Engineer: The target is the transcription elongation factor GreA/GreB C-terminal domain-containing protein from Cupriavidus, and the binder is a nanobody, numbered here sequentially along its chain.
Target sequence: MRNTVFLTAAEAARLRELAVSTRTAPELRRSLHAVLDRAEIRPAQALPAAVVRLHAPFLCIEVRHREHFHWRIVYPEQADFGRGWLSVLSPAGVALLGTPVGCPVRLPVEGDGQALELLVEEVLPG
Starting binder sequence: QVQLVESGGGLVQAGGSLRLSCAASGRPVSLPIVAWFRQAPGKEREFVAAVNLFGDTKYADSVKGRFTISRDNAKNTVFLQMNSLKPEDTAVYYCAAARQGIGIRDPDEYDYWGQGTQVTVSS

This is the structural model for those sequences.
């Protein structure tokens, strides 16, 4: 399931810079291109409120254990695993970006026999 | 209430390996941050490694390259593979878990703790 990713012009430019950087590993570069391929550029005030976006906090429910998580997707240099700030380059970041409220997401996780199932509950204004 | 139970400790010769396990039970148990700490006699509890819900990891400099933390979310179990063990790795190893929004190296920020498992590395 491929959702539209809504970005400002500045955000799209930043992701394009990461995609061409020699410091970005090849598999991460492919993830960035996949995100950019589904991007729609909008001014900040026209970004949809109920879709996971860069820097906007959001709430998820982990389906199996019914636990709530407060996350945010950010640029790689801002990632903070203790704060729940997920890199846009991570598999979780790529999968969650663009997801509408009420939509499930399945994430593959290393060392797990089953995918992690998430439901996006709310996107907060930031 | 979450209960954490460590296992896999023991006596091993220097250069050897051990694999520690931390099993989580209770409700609810999608623990976003799980870490290992260790405490040698007469010393403060020291951060060893942490893993998040997605498998991202952090390590103390003293163990980097020798220890590997991993998790199996389906079994609610976190592992610490310890290779190339040294006598200074001798300690009681504790599993700890926290929700998000913490300083991962600060033991005071962890909500749940196991009872610990002894690791002894002989020369």
């Amino acid at each position: 399931m491929r959702n539209t990713v809504f970005l400002t012009a500045a955000e799209a430019a930043r992701l394009r810079e990461l995609a061409v950087s020699t410091r970005t590993a090849p598999e991460l570069r492919r993830s960035l291109h996949a995100v950019l391929d589904r991007a729609e550029i909008r001014p900040a005030q026209a970004l949809p409120a109920a879709v996971v976006r860069l820097h906007a906090p959001f709430l998820c429910i982990e389906v199996r254990h019914r636990e709530h998580f407060h996350w945010r997707i950010v640029y790689p240099e801002q990632a903070d695993f203790g704060r729940g700030w997920l890199s846009v380059l991570s598999p979780a970041g790529v999968a969650l970006l663009g997801t509408p409220v009420g939509c499930p997401v399945r994430l593959p996780v290393e060392g797990d026999g089953q995918a992690l199932e998430l439901l996006v509950e709310e996107v907060l204004p930031g | 209430q979450v209960q954490l139970v460590e296992s896999g400790g023991g006596l091993v010769q220097a250069g050897g390996s051990l694999r520690l396990s931390c099993a989580a039970s209770g409700r609810p148990v999608s623990l976003p941050i799980v870490a290992w700490f260790r405490q040698a006699p007469g010393k403060e509890r020291e951060f060893v490694a942490a893993v998040n819900l997605f498998g991202d990891t952090k390590y103390a400099d003293s163990v980097k390259g020798r220890f590997t933390i991993s998790r199996d979310n389906a079994k609610n179990t976190v592992f610490l593979q310890m290779n190339s063990l040294k006598p200074e790795d001798t300690a009681v190893y504790y599993c700890a878990a926290a929700r998000q929004g913490i300083g991962i190296r600060d033991p005071d920020e962890y909500d749940y703790w196991g009872q610990g498992t002894q690791v002894t590395v002989s020369s």
No laboratory measurements stand behind any of this; the structures and the effects on binding are all computational predictions.

Engineer: The first candidate carries I104L, a swap in CDR3. What does it do?

Analyst: It is predicted to be harmless, scoring about level with the starting design, which stays the best design so far. Neither version settles into a pose that can be trusted, so there are no contacts to compare. Isoleucine and leucine are both nonpolar and equal in size, which fits the lack of change.

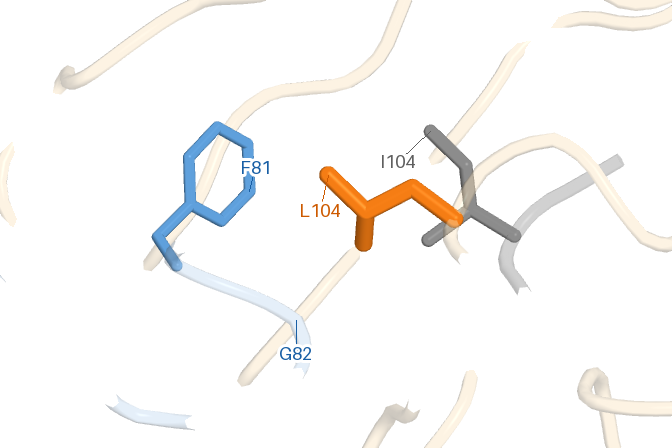
Close-up of I104L, with F81 and G82 of the target drawn. These views use one predicted model apiece and draw its polar contacts as dashes; the text counts only contacts that most of the models share.

Engineer: Next is F54L, in CDR2, on the same starting design. Does losing the aromatic ring matter?

Analyst: Not measurably: it neither improves nor impairs predicted binding, and the starting design is kept. Again no reliable pose forms before or after the swap, so this says little about what position 54 does once the binder is docked.

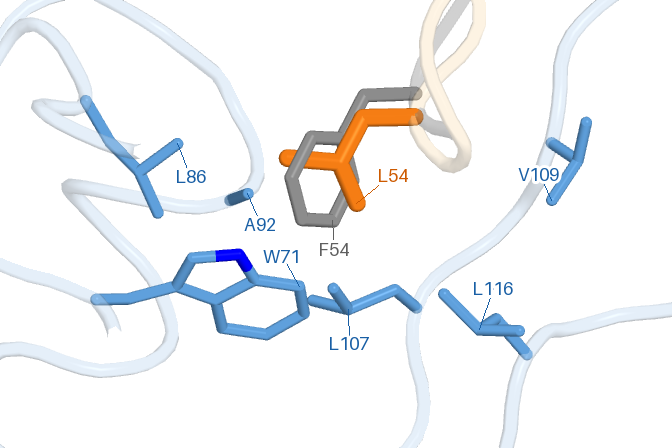
Close-up of F54L, with target residues W71, L86, A92, L107, V109 and L116 drawn.

Engineer: V34M puts a longer, still nonpolar side chain at the end of CDR1. How does that candidate fare?

Analyst: It is far superior by the score and becomes the best design so far. A usable pose now appears, yet M34 itself has no lasting contact with the target. The contacts therefore don't explain the gain; an indirect effect within the nanobody is possible, but not shown.

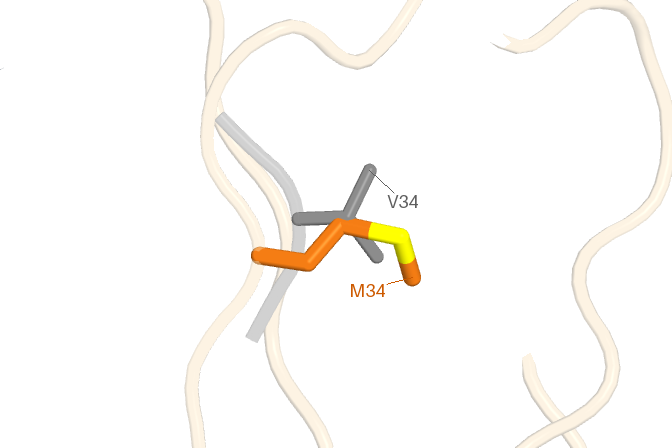
Close-up of V34M, where no target residue is close enough to be drawn.

Engineer: The next candidate, built on V34M, combines V51L + F54D + I104R, two swaps in CDR2 and one in CDR3. What happens?

Analyst: It scores far below the best design so far, which is retained, and the reliable pose is gone. Before the change, F54 sits against the target's W71, A92, L107 and L116, I104 lies on F81, and V51 only grazes F81. Placing charges at 54 and 104, where nonpolar side chains meet a largely nonpolar surface, is a likely cause, though the three swaps can't be separated.

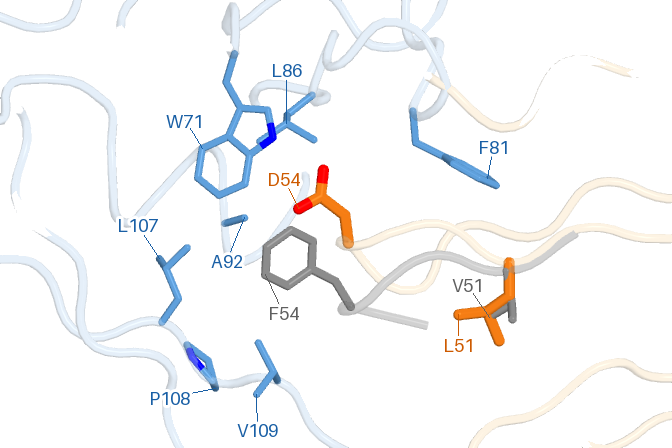
Close-up of F54D and V51L, the variant laid onto the earlier design's pose, with target residues including W71, F81, L107 and V109 drawn.

Engineer: V29S is a single swap in CDR1. Does a small polar residue work there?

Analyst: It is predicted to be strongly harmful, so V29 stays. The valine covers parts of E62 and E67 on the target, while S29 makes only a slight contact with H65. Two other links vanish: a hydrogen bond from the binder's S30 to E67, and a backbone-to-backbone one between the binder's G101 and the target's G82. Serine's smaller, more polar side chain probably gives too little nonpolar surface here.

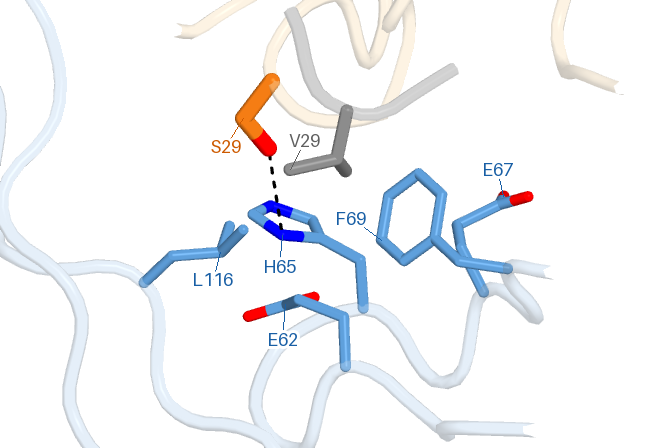
Close-up of V29S, with target residues E62, H65, E67, F69 and L116 drawn.

Engineer: L31I, also in CDR1, only changes where the side chain branches. Is that tolerated?

Analyst: No, it underperforms in silico by a wide margin, and the best design so far is unchanged. L31 has no lasting target contact at this stage, and the isoleucine version has no dependable pose. With size and polarity so alike, the contacts give no reason for the drop.

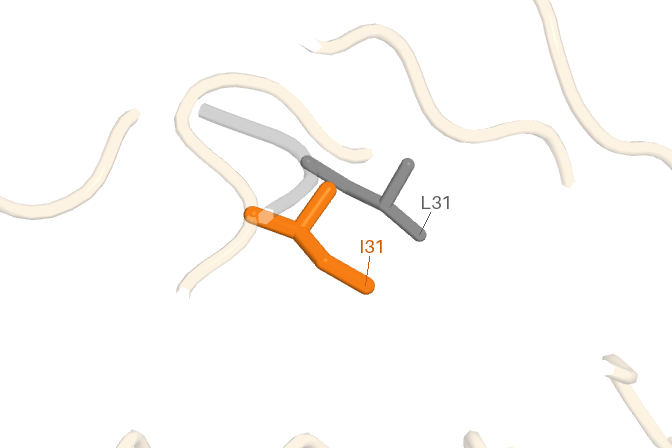
Close-up of L31I, where no target residue is close enough to be drawn.

Engineer: Now G55S + I104L + E109D, one swap in CDR2 and two in CDR3. Where does this candidate land?

Analyst: It outperforms the best design so far in silico, by a clear margin, and all three swaps are carried forward. S55 now touches the target's E110, where glycine had no lasting contact. L104 keeps the contact with F81 and adds G82. Position 109 stays clear of the target in both versions. The extra contacts at 55 and 104 may help, but no single swap can take the credit.

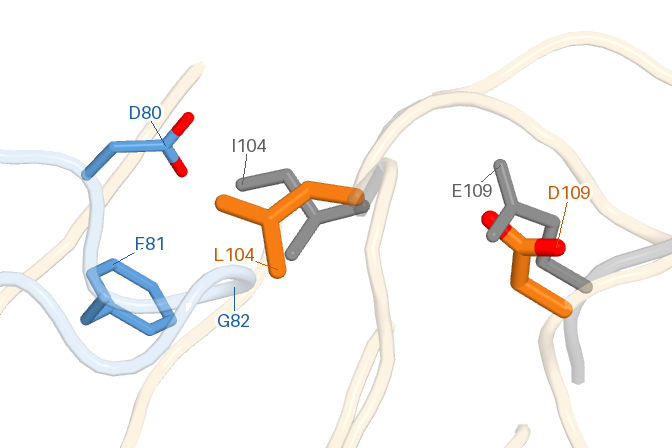
Close-up of I104L and E109D, with target residues D80, F81 and G82 drawn.

Engineer: P28T replaces a proline near the start of CDR1. What is its effect?

Analyst: It is predicted to impair binding severely, so P28 is kept. P28 has no lasting target contact, and T28 gains only a faint one with H65. Elsewhere, the binder's F54 loses V109 and its framework residue N73 loses E110. Those losses look modest beside the size of the drop, so the contacts explain it only in part.

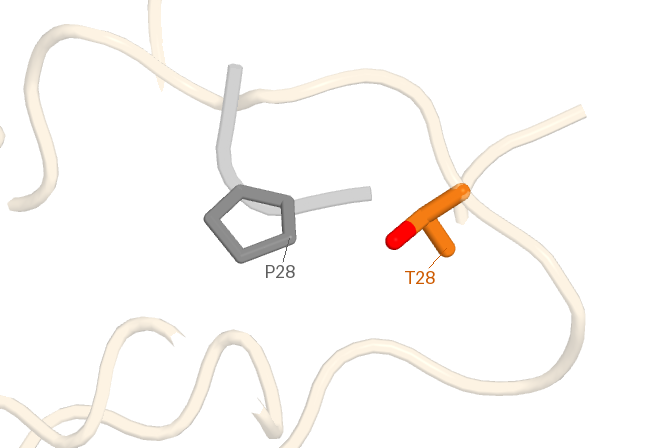
Close-up of P28T, the old binder laid onto the new pose, with no target residue close enough to be drawn.

Engineer: Three CDR3 swaps come together next: Q100E + L104I + R105P. Does the loop accept them?

Analyst: This candidate is far inferior by the score, and the best design so far stands. The Q100 side chain had been hydrogen-bonded to the backbone of the target's H70, and L104 had rested on F81 and G82; R105 had no steady contact. None of this survives in a reliable pose. The negative charge that replaces a neutral amide at 100 is one plausible cause. I104 is a weaker suspect, since an earlier best design carried it.

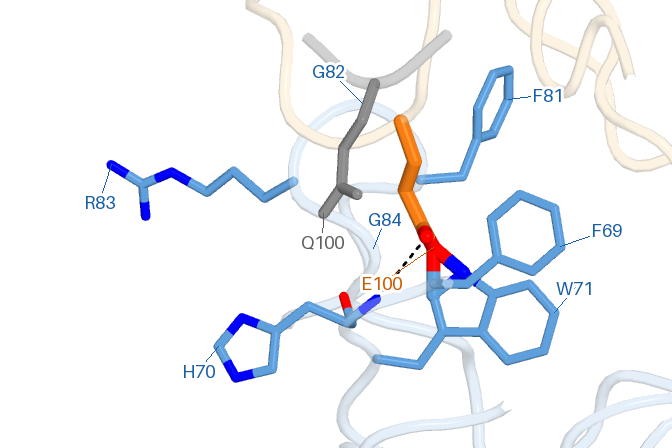
Close-up of Q100E, with target residues including F69, H70, F81, G82 and R83 drawn.

Engineer: L53S tests a CDR2 position by itself. How does the candidate score?

Analyst: Far below the best design so far, so L53 remains. The leucine lies against F69 of the target, and with serine no trustworthy pose is left. Because this is a lone swap, the loss belongs to position 53. The likely reason is that a short, polar side chain can't replace leucine's nonpolar bulk beside an aromatic ring.

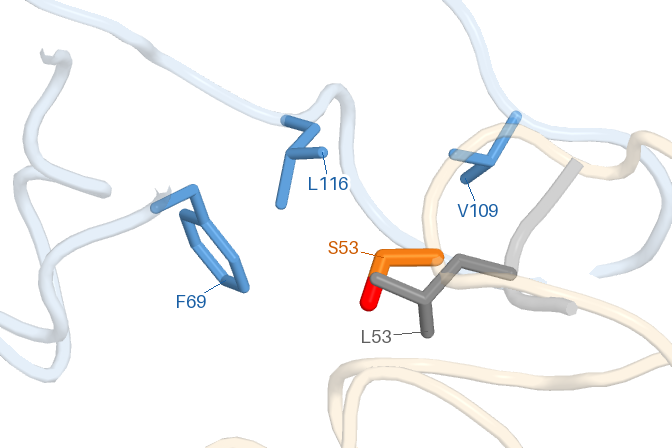
Close-up of L53S, with target residues F69, V109 and L116 drawn.

Engineer: V29I + K58S + G101L touches all three CDRs. What is the result?

Analyst: Predicted binding is greatly impaired, and none of the swaps is kept. V29 had been in contact with E62, H65, E67 and L116, K58 had lain along F81, and G101 had only brushed G82 and R83. With the swaps, no reliable pose remains. Extra bulk at 101 and a shorter side chain at 58 could both hurt, but the candidate doesn't show which swap matters.

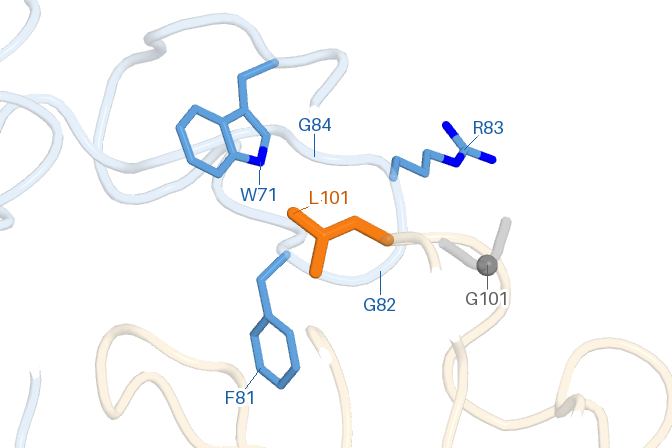
Close-up of G101L, the variant laid onto the earlier design's pose, with target residues W71, F81, G82, R83 and G84 drawn.

Engineer: Another trio is S55N + D56N + G101V, two swaps in CDR2 and one in CDR3. Better or worse?

Analyst: Much worse by the score; the best design so far holds, even though this candidate does form several new contacts. V101 gains backbone hydrogen bonds with G82 and R83 and touches G82. The side chain of R99 bonds to the backbone of H68, while that of Q100 moves from the backbone of H70 to that of R83. N56 still rests on F81, but N55 barely reaches E110, F54 loses V109, and N73 loses E110. Adding bulk at 101 may have shifted the loop, though the swaps aren't separated. More contacts do not guarantee a better score.

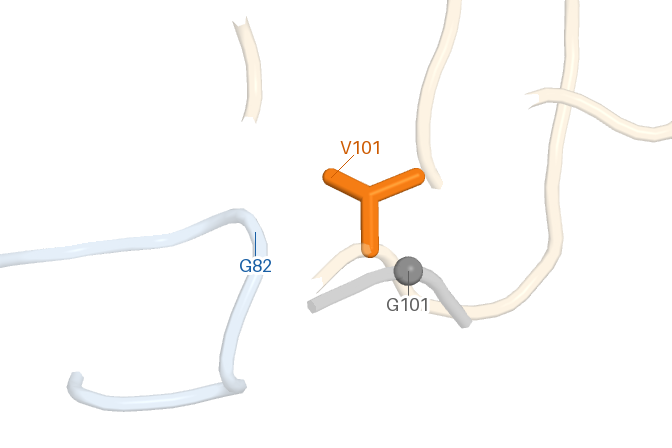
Close-up of G101V, with the target's G82 drawn.

Engineer: R27L + V29H + D56W changes two CDR1 positions and one in CDR2. How does it do?

Analyst: It is predicted to be very harmful, and the best design so far is left as it was. R27 had been hydrogen-bonded to H65 and in contact with it, V29 had touched E62, H65, E67 and L116, and D56 had met F81. No dependable pose replaces these contacts. Leucine can't make the side-chain hydrogen bond that arginine made, which may contribute, but the blame can't be divided.

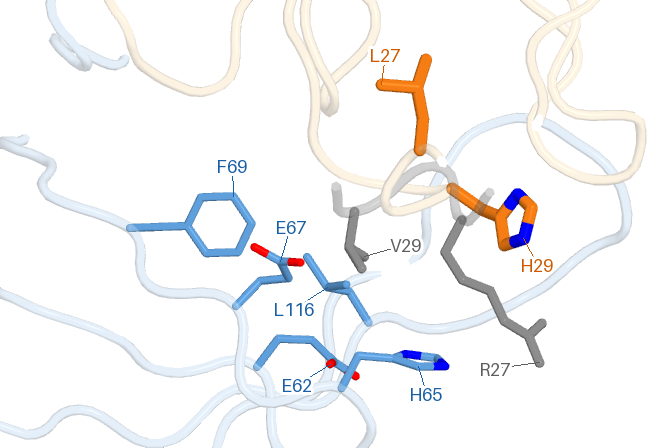
Close-up of V29H and R27L, the variant laid onto the earlier design's pose, with target residues E62, H65, E67, F69 and L116 drawn.

Engineer: P32D + S55G + D106N covers one position in each CDR, and S55G restores the original glycine. What follows?

Analyst: This candidate scores clearly above the best design so far and takes its place. On paper it gives contacts away: P32 had touched F69 and S55 had touched E110, while D32 and G55 have no lasting contact. Position 106 has none before or after. R27 also loses H65, and V29 loses E67 and L116. In exchange, L31 now covers parts of E62, H65 and E67. That nonpolar contact may offset the losses, but the gain belongs to the set, not to any one swap.

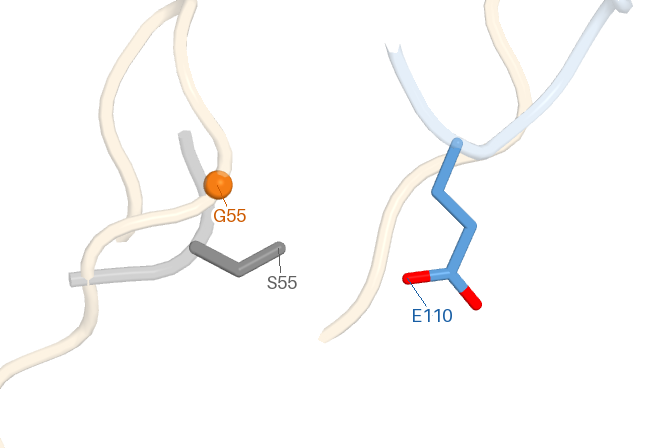
Close-up of S55G, with the target's E110 drawn.

Engineer: The last candidate is L31F + T57M + L104T. Does it hold up?

Analyst: No, it falls far below the best design so far, which is kept. L31 had been resting on E62, H65, E67 and F69, L104 on F81 and G82, and T57 had only just reached F81. The reliable pose disappears. Threonine's smaller, more polar side chain is a plausible weakness at 104, but the bulkier F31 and M57 arrive with it.

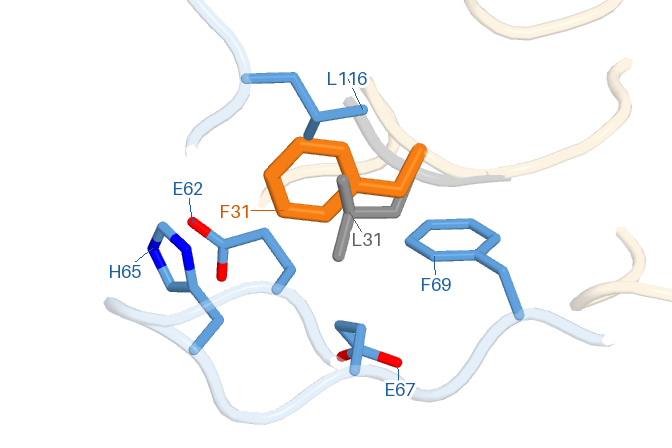
Close-up of L31F, with target residues E62, H65, E67, F69 and L116 drawn.

Engineer: Which design finishes on top?

Analyst: The one with P32D + S55G + D106N. Relative to the start it carries P32D, V34M, I104L, E109D and D106N, scores far higher, and has a confident predicted interface.
Final binder sequence: QVQLVESGGGLVQAGGSLRLSCAASGRPVSLDIMAWFRQAPGKEREFVAAVNLFGDTKYADSVKGRFTISRDNAKNTVFLQMNSLKPEDTAVYYCAAARQGIGLRNPDDYDYWGQGTQVTVSS

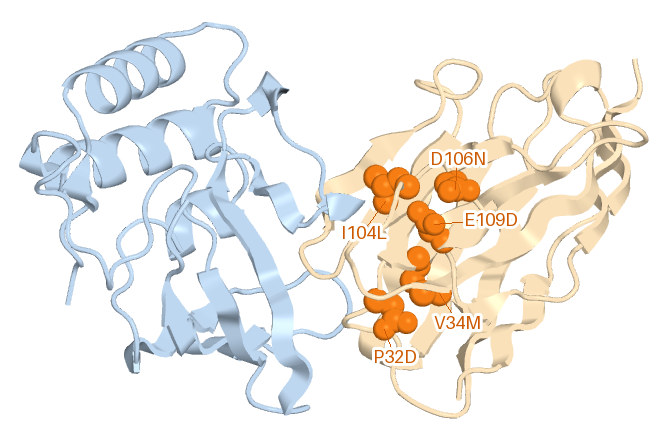
The whole final complex, with the target in pale blue, the binder in pale orange, and the side chains that differ from the start as orange spheres.

Engineer: So what does this target want from a binder?

Analyst: The predictions favor a nonpolar core from CDR2. F54 fills the patch formed by W71, L86, A92, L107, L116 and L118, and L53 covers F69, W71 and L116. Serine at 53 fails on its own; aspartate at 54 fails only in company, and the harmless F54L was tried before any reliable pose existed.

In CDR1, they favor leucine at 31, against E62, H65, E67 and F69; isoleucine fails there alone. Keep V29 and P28 too, since V29S and P28T each fail alone, although neither position is a main contact in the final design. M34 helps without touching the target.

In CDR3, R99 forms a salt bridge with E67, and the side chain of Q100 bonds to the backbone of H68 and H70. G101 pairs with G82 through its backbone, and both larger residues tried there came in losing groups. A nonpolar residue suits 104, beside F81 and G82: leucine and isoleucine both appear in leading designs, while arginine and threonine appear only in failed groups.

Around F81, D56 and K58 are best left alone, though their replacements were never tested singly. Position 55 accepts glycine or serine. Above all, avoid polar or charged replacements where the binder meets the nonpolar patch, and don't judge a candidate by its number of contacts.